An aspartate on an acid-rich helix lay amid the binding site of the target, an MmcQ/YjbR family DNA-binding protein from Agromyces, and formed a salt bridge with an arginine of the starting nanobody. All structures and outcomes here came from a structural model and remained plausible predictions, untested by experiment.

Target sequence: MAVIDDVQALGAELERSYHATVRGRLKFRVGQMVYVAFSLDQRVMGFAFPKEERAALVAGNPRKFQMPSDSDLRFNWVHADLVALEPAEARELVVDAWRMVVPAKISRAYDLAHPAGPQ

Starting nanobody: QVQLQESGGGLVQPGGSLRLSCAASGFPFRNRRRYWVRQAPEKGLEWVSTISQGSVLIYYKDSVKGRFTVSRDNAKNTLYLQMNSLKPEDAAQYYCATPKHGGSPDGGYRGQGTQVTVSS

Predicted structure:
């Protein structure tokens, strides 16, 4: 079961979100903002994540998460190894990344539509 | 308005246990990841534990792994930290925290904290 198929379906459901392919790499976008990007071999998912919290995420589970490249350290960005993620885990990461690139009102509308929490 | 209120701290002997609670209000808290952080006197904030929205991503600082267990009850908007085998170095003001909403890198919200004291 490929986690990438699950998160693609999720990304298609998120308000204002659309998929794009840039130089063979799949990306999820809101407007001009990329909030998820996959490596060419689709083994790594890059995603928007607050850079001040990023070191704690990586330190807490270094087999799943890695720091981004040096050139991306200035951005709110982090990497996950897709084969190490559970599907529900990957879905949570994608929604949280999307929240970073939409207005608070849209993020809250998602919460109202999903009152029981994550699926 | 995001509001967080920690409770359950107290004085225990080394090796003792405490269960911290964090009551939260506001729409984002049901669908957001949560942290426990702590601050000892004359030290900065230290991350302790993270739990994701559905409790499927849980991780701990190495020094507390195996002794602390984080959990959440999304129906009650409550976060818990079960602390066993407490050591003097665990003494601190403990806070629950949640990521700030939106694309801001401002860090998270936290409450006023609850004091954990470990002494013989």
């Amino acid at each position: 079961m490929a986690v990438i198929d699950d998160v693609q379906a999720l990304g298609a459901e998120l308000e204002r979100s659309y998929h794009a392919t840039v130089r063979g790499r799949l990306k999820f976008r809101v407007g001009q903002m990329v909030y998820v990007a996959f490596s060419l071999d689709q083994r790594v998912m890059g995603f928007a994540f607050p850079k001040e919290e990023r070191a704690a995420l990586v330190a807490g589970n270094p087999r799943k998460f890695q720091m981004p490249s040096d050139s991306d350290l200035r951005f709110n960005w982090v990497h996950a190894d897709l084969v190490a993620l559970e599907p529900a885990e990957a879905r949570e990461l994608v929604v949280d990344a999307w929240r970073m690139v939409v207005p608070a009102k849209i993020s809250r509308a998602y919460d109202l539509a999903h009152p029981a929490g994550p699926q | 308005q995001v509001q967080l209120q920690e409770s359950g701290g107290g004085l225990v002997q080394p090796g003792g246990s405490l269960r911290l609670s964090c009551a939260a209000s506001g729409f984002p808290f049901r669908n957001r990841r949560r942290y426990w952080v702590r601050q000892a006197p004359e030290k900065g904030l230290e991350w302790v534990s993270t739990i994701s929205q559905g409790s499927v991503l849980i991780y701990y600082k190495d020094s507390v792994k195996g002794r602390f267990t984080v959990s959440r009850d999304n129906a009650k908007n409550t976060l818990y930290l079960q602390m066993n085998s407490l050591k003097p170095e665990d003494a601190a003001q403990y806070y629950c925290a949640t990521p700030k909403h939106g694309g801001s890198p401002d860090g998270g919200y936290r409450g006023q904290g609850t004091q954990v004291t470990v002494s013989s």

Target residues are identified as such; all others belong to the binder.

Round 1 combined R33E and L57N and was predicted to be severely damaging. R33 in CDR1 had bridged to that aspartate, target D96, and rested on target F49, while L57 in CDR2 had leaned on target F65. The variant could not be placed reliably. Charge repulsion and a lost hydrophobic contact were both plausible causes.

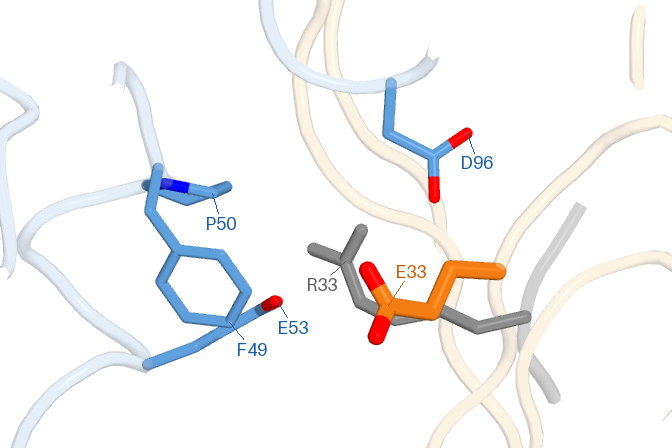
R33E beside target F49 and D96, with the old side chain gray, the new one orange and target residues blue. Each close-up shows one of several predicted models, with close polar atoms joined by dashes; only those that persist from model to model count as bonds in the text.

In round 2, S52N with Q53Y was predicted to be damaging. In CDR2, S52 had hydrogen-bonded to target E92, and Q53 to target D96. Larger side chains may have disturbed these bonds, but no dependable pose emerged to show it.

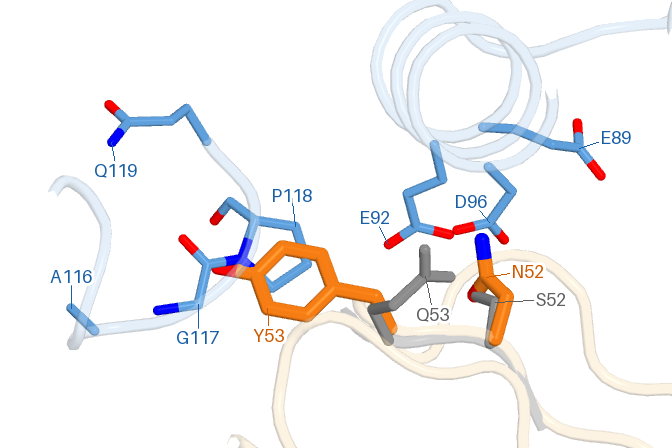
S52N and Q53Y, laid onto the earlier pose, near target E92, D96 and P118.

Round 3 paired R33H with Q53K, and the prediction was damaging. Both side chains bonded to target D96 were replaced, and the new arrangement was uncertain. Histidine, short and mostly neutral, was probably a poor stand-in for arginine, though lysine's share was unknown. The starting design remained the incumbent.

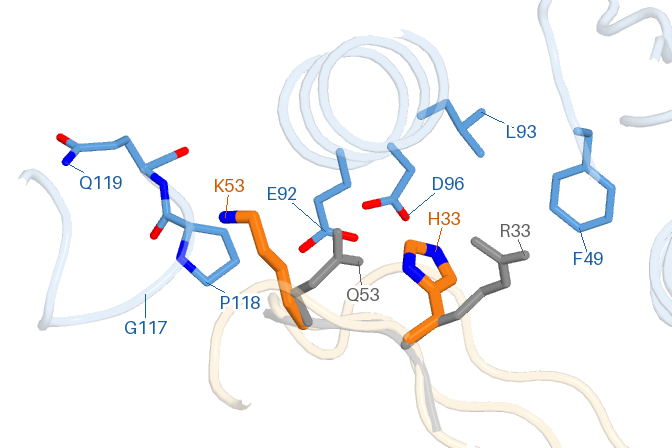
R33H and Q53K, laid onto the earlier pose, near target F49, E92 and D96.

P105I, in round 4, was predicted to be advantageous and entered the incumbent. This CDR3 position grazed target E52 as proline and target E53 as isoleucine, contacts too marginal to explain the gain.

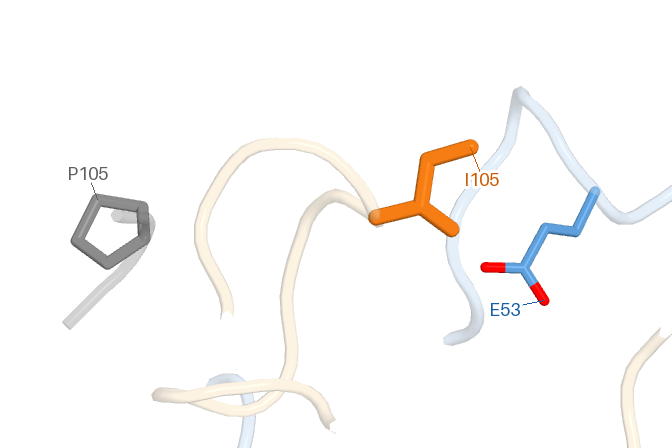
P105I near target E53, with the old binder laid onto the new pose.

Round 5 brought Y35W and L57D, together predicted to be severely damaging. W35 kept the tyrosine's hydrogen bond to target E53 and also reached target P50. D57 gave up the leucine's packing against target L57 and F65 and put a negative charge near target E89, while neighboring hydrogen bonds to target E92 disappeared. The aspartate seemed the likelier cause, but was not tested alone.

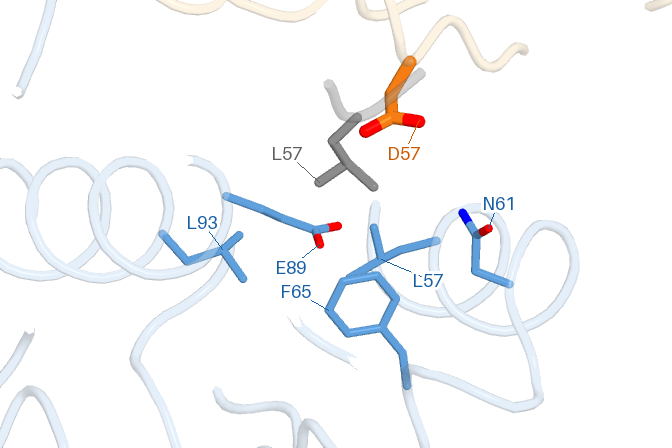
L57D among target L57, F65 and E89.

Y59V was predicted to be damaging in round 6. Valine at this CDR2 position still touched target A56 and L57, but lost the tyrosine's contact with target F49 and its hydrogen bond to target E53. The ring's reach and its hydroxyl apparently offered more than a small hydrophobic group could.

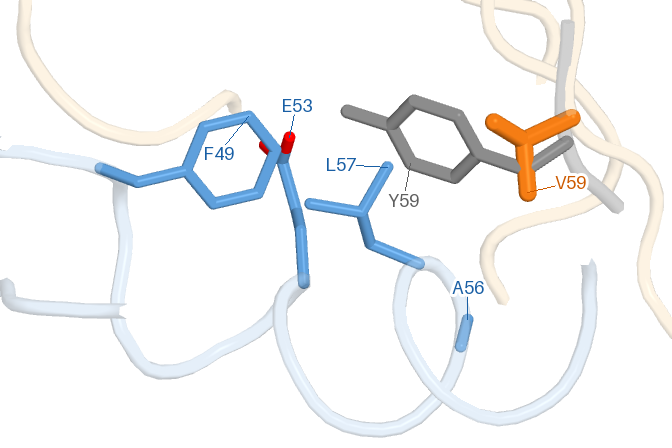
Y59V with target F49, E53, A56 and L57.

Round 7 tried Y59R, which was predicted to be severely damaging. No trustworthy pose replaced the tyrosine's contacts. Although arginine might have paired with target E53, the two substitutions at this position suggested that the largely nonpolar patch preferred an aromatic ring.

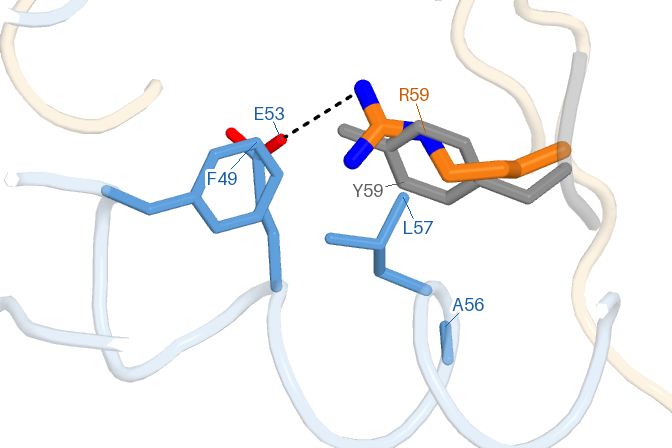
Y59R with target F49, E53, A56 and L57.

For R30T with L57K, in round 8, the prediction was again severely damaging. R30 in CDR1 had hydrogen-bonded to the backbone of target A116, and L57 had covered target L57 and F65. The variant's placement was unresolved. A charge on that hydrophobic patch was a plausible liability, though R30T could have contributed.

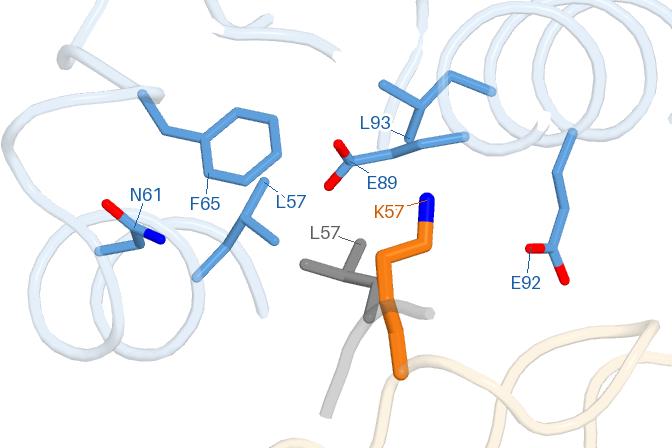
L57K near target L57, F65 and E89.

Round 9 introduced V56L and G108I, which were predicted to be advantageous and were both carried forward. The longer L56 in CDR2 kept contact with target E89 and added target A88, whereas position 108 in CDR3 had no lasting target contact before or after. The extra packing may have helped, but so might an indirect effect of I108.

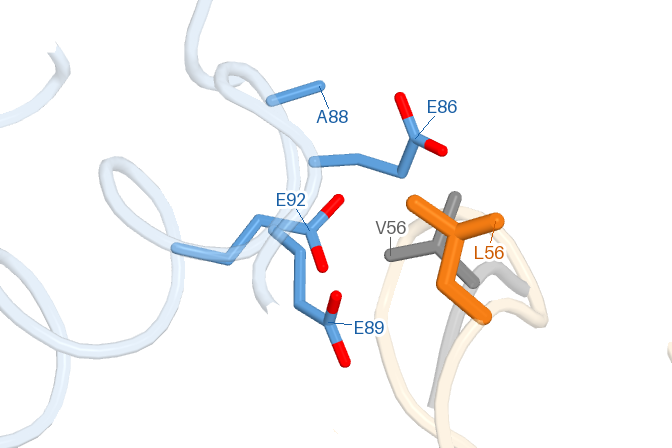
V56L beside target A88 and E89.

R32D and L57T, in round 10, were predicted to be severely damaging. R32 in CDR1 had formed a salt bridge with target D111 and a hydrogen bond with target S107, despite lying against target R99. D32 paired with that arginine instead, but sat close to the like charges of target D96 and D111. T57 kept target F65 and hydrogen-bonded to target E89, yet lost target L57. Repulsion and reduced packing could both have mattered.

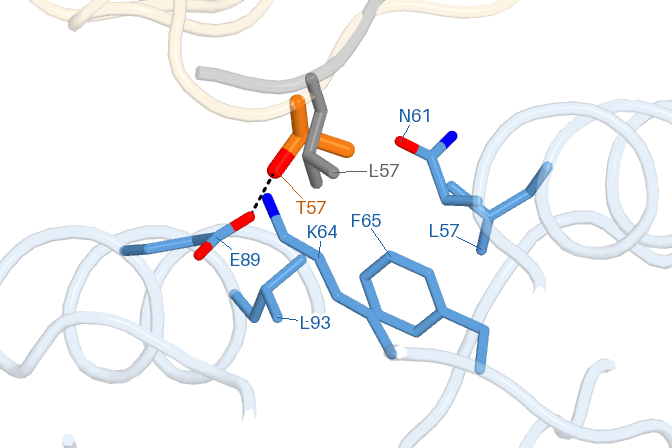
L57T near target L57, F65 and E89.

In round 11, P28A with R32H was predicted to be tolerated, leaving the incumbent unchanged. A28 lost most of the proline's contact with target D111 and P115. H32 stayed against target R99 and exchanged the salt bridge with target D111 for a hydrogen bond. A positive charge at position 32 therefore seemed dispensable.

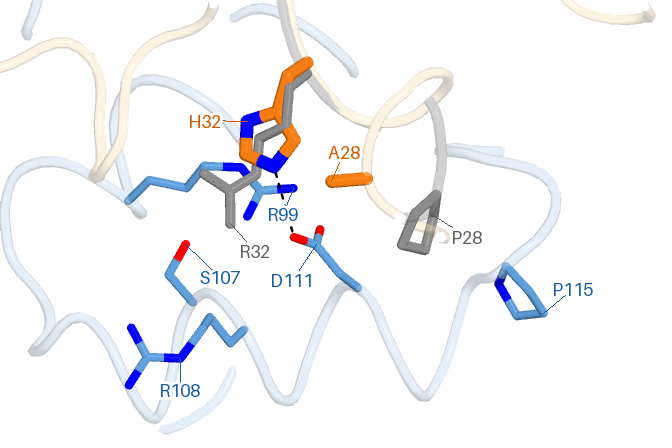
P28A and R32H with target R99, D111 and P115.

Round 12 made the single substitution R34M, which was predicted to be advantageous and joined the incumbent. Neither side chain at this CDR1 position steadily touched the target, so the contacts left the gain unexplained.

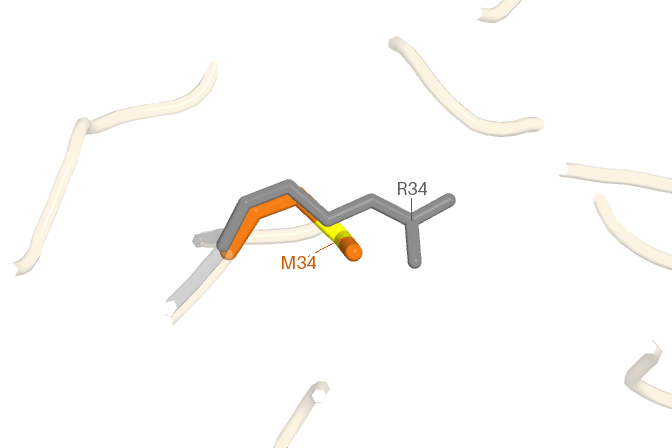
R34M, with no target residue close enough to be drawn.

D106Y, in round 13, was predicted to be tolerated and was not kept. Tyrosine gave this CDR3 position a contact with target E52 that aspartate had lacked, without evident benefit.

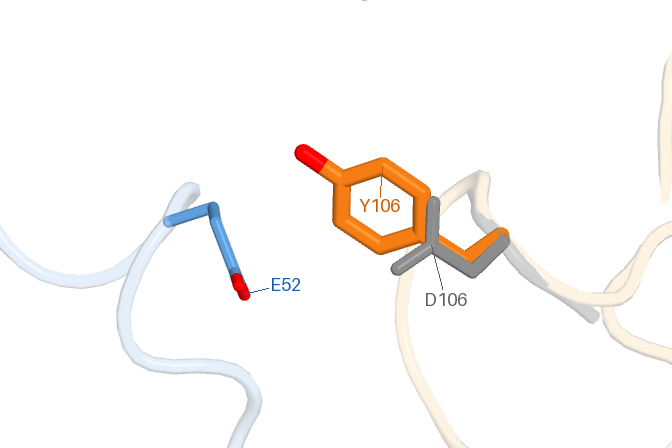
D106Y beside target E52.

Round 14 combined S104K and Y109M in CDR3, a pair predicted to be damaging. Position 104 went from brushing target P50 and E52 to brushing target M100, and position 109 made no stable contact in either form. Elsewhere, W47 and T50 lost their contacts with target E53, suggesting an indirect effect that could not be assigned to either substitution.

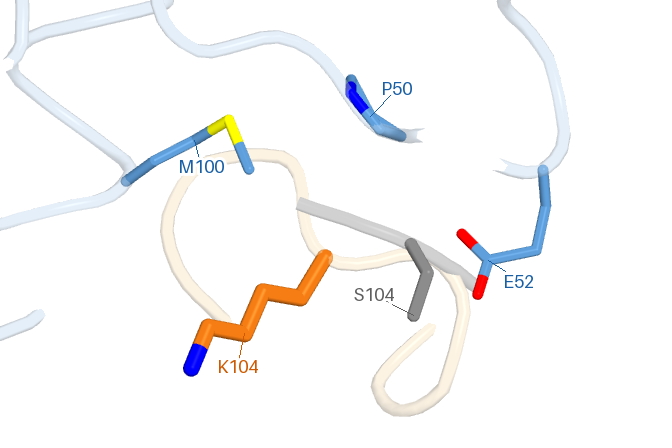
S104K near target P50, E52 and M100.

In round 15, G107N was predicted to be neutral, and the incumbent stood. Neither residue at this CDR3 position engaged the target steadily, and P28 lost contact with target P115 at no apparent cost.

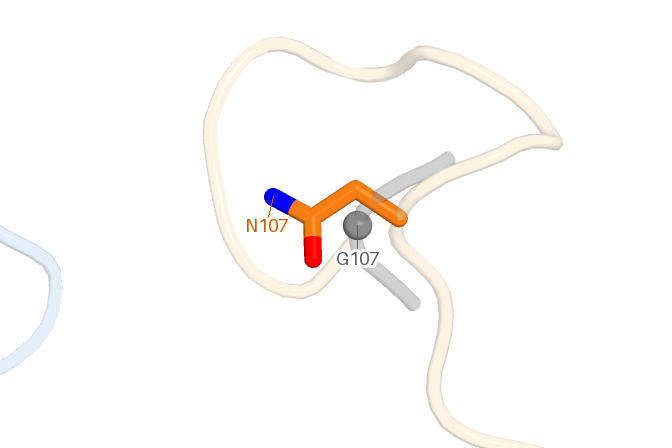
G107N, with no target residue near enough to be shown.

R30Q and T50V came together in round 16, were predicted to be advantageous, and passed into the incumbent. R30 had by then lain against target A116 and G117, whereas Q30 hydrogen-bonded to the backbone of target P115. V50 in CDR2 gave up the threonine's hydrogen bond to target E53. Meanwhile, the G26 backbone bonded to target R108, and R33 added packing against target D96. These gains may have outweighed the losses, though neither substitution could be credited alone.

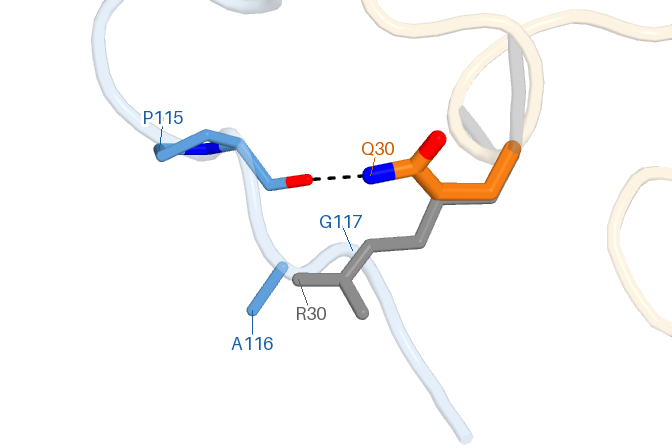
R30Q beside target P115, A116 and G117.

Round 17 tested Q53Y by itself, and it was predicted to be severely damaging. Tyrosine kept contact with target E92 and added target P118, but lacked the glutamine's hydrogen bond to target D96. Extra packing apparently could not replace that bond.

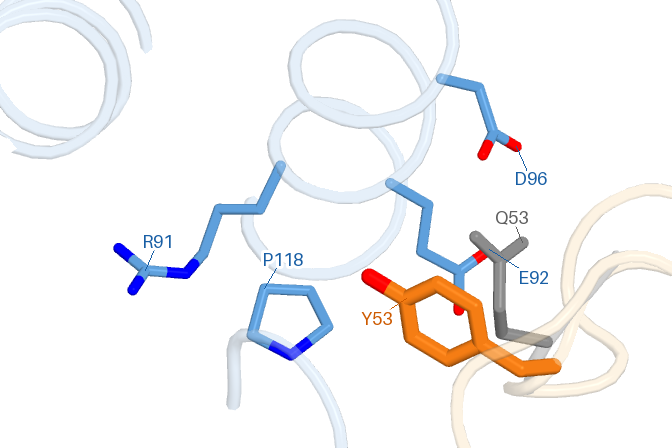
Q53Y among target E92, D96 and P118.

H101G was predicted to be tolerated in round 18 and was not adopted. H101 in CDR3 had hydrogen-bonded to the backbone of target V102 and rested on target P103. Glycine only skimmed the surface, but binder G102 and D106 formed new bonds to the backbone of target V102 and A104, respectively, which probably compensated.

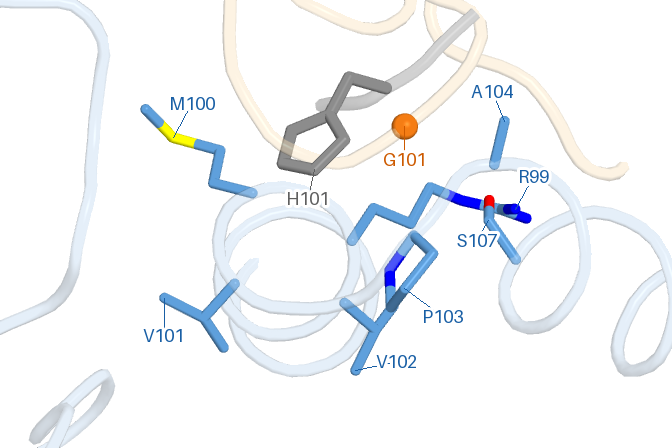
H101G near target V102, P103 and A104.

Round 19 paired Q53R with H101G and was predicted to be damaging. G101 again made only glancing contacts. R53 lay against target E92 and bonded to it through its backbone, but made no bond to target D96, and the backbone bonds from N31 to target R99 and G54 to target E92 vanished. Since H101G alone had been tolerated, Q53R was the likely cause, despite a charge that complemented this acidic helix.

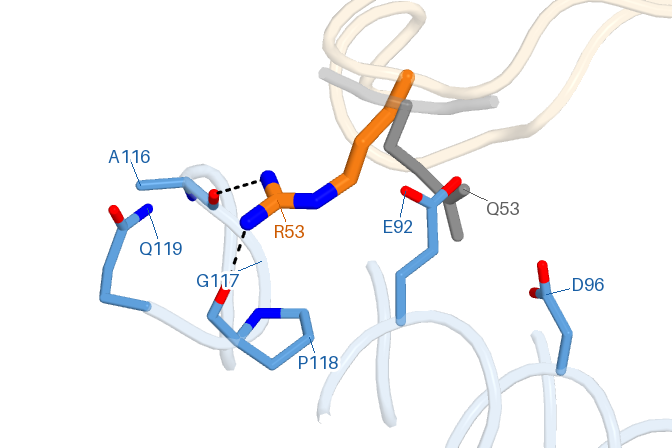
Q53R near target E92, D96 and P118.

The best design was the incumbent from round 16, carrying R30Q, R34M, T50V, V56L, P105I and G108I. Together these were predicted to be strongly advantageous relative to the start.

Final nanobody: QVQLQESGGGLVQPGGSLRLSCAASGFPFQNRRMYWVRQAPEKGLEWVSVISQGSLLIYYKDSVKGRFTVSRDNAKNTLYLQMNSLKPEDAAQYYCATPKHGGSIDGIYRGQGTQVTVSS

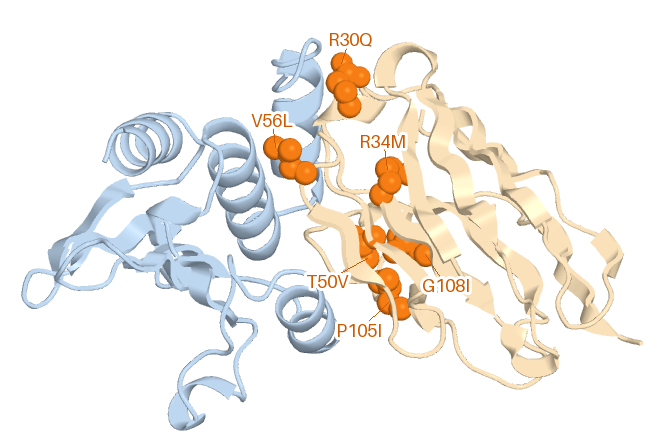
The final complex, with the target pale blue, the binder pale orange and side chains that differ from the start as orange spheres.

Overall, the predictions favored a binder that met target D96 with glutamine at position 53 and arginine at 33, covered target F65 with leucine at 57, and laid a tyrosine at 59 across target F49, A56 and L57 while hydrogen-bonding to target E53. The evidence was firmest for Q53 and Y59, which were changed singly. Position 32 accepted arginine or histidine as a partner for target D111, and the favored design also had glutamine at 30 and leucine at 56. CDR3 was more permissive at 101, 106 and 107. The predictions disfavored tyrosine or arginine at 53 and loss of the ring at 59, as well as paired substitutions that put an acid at 32 or 33, or a polar or charged side chain at 57.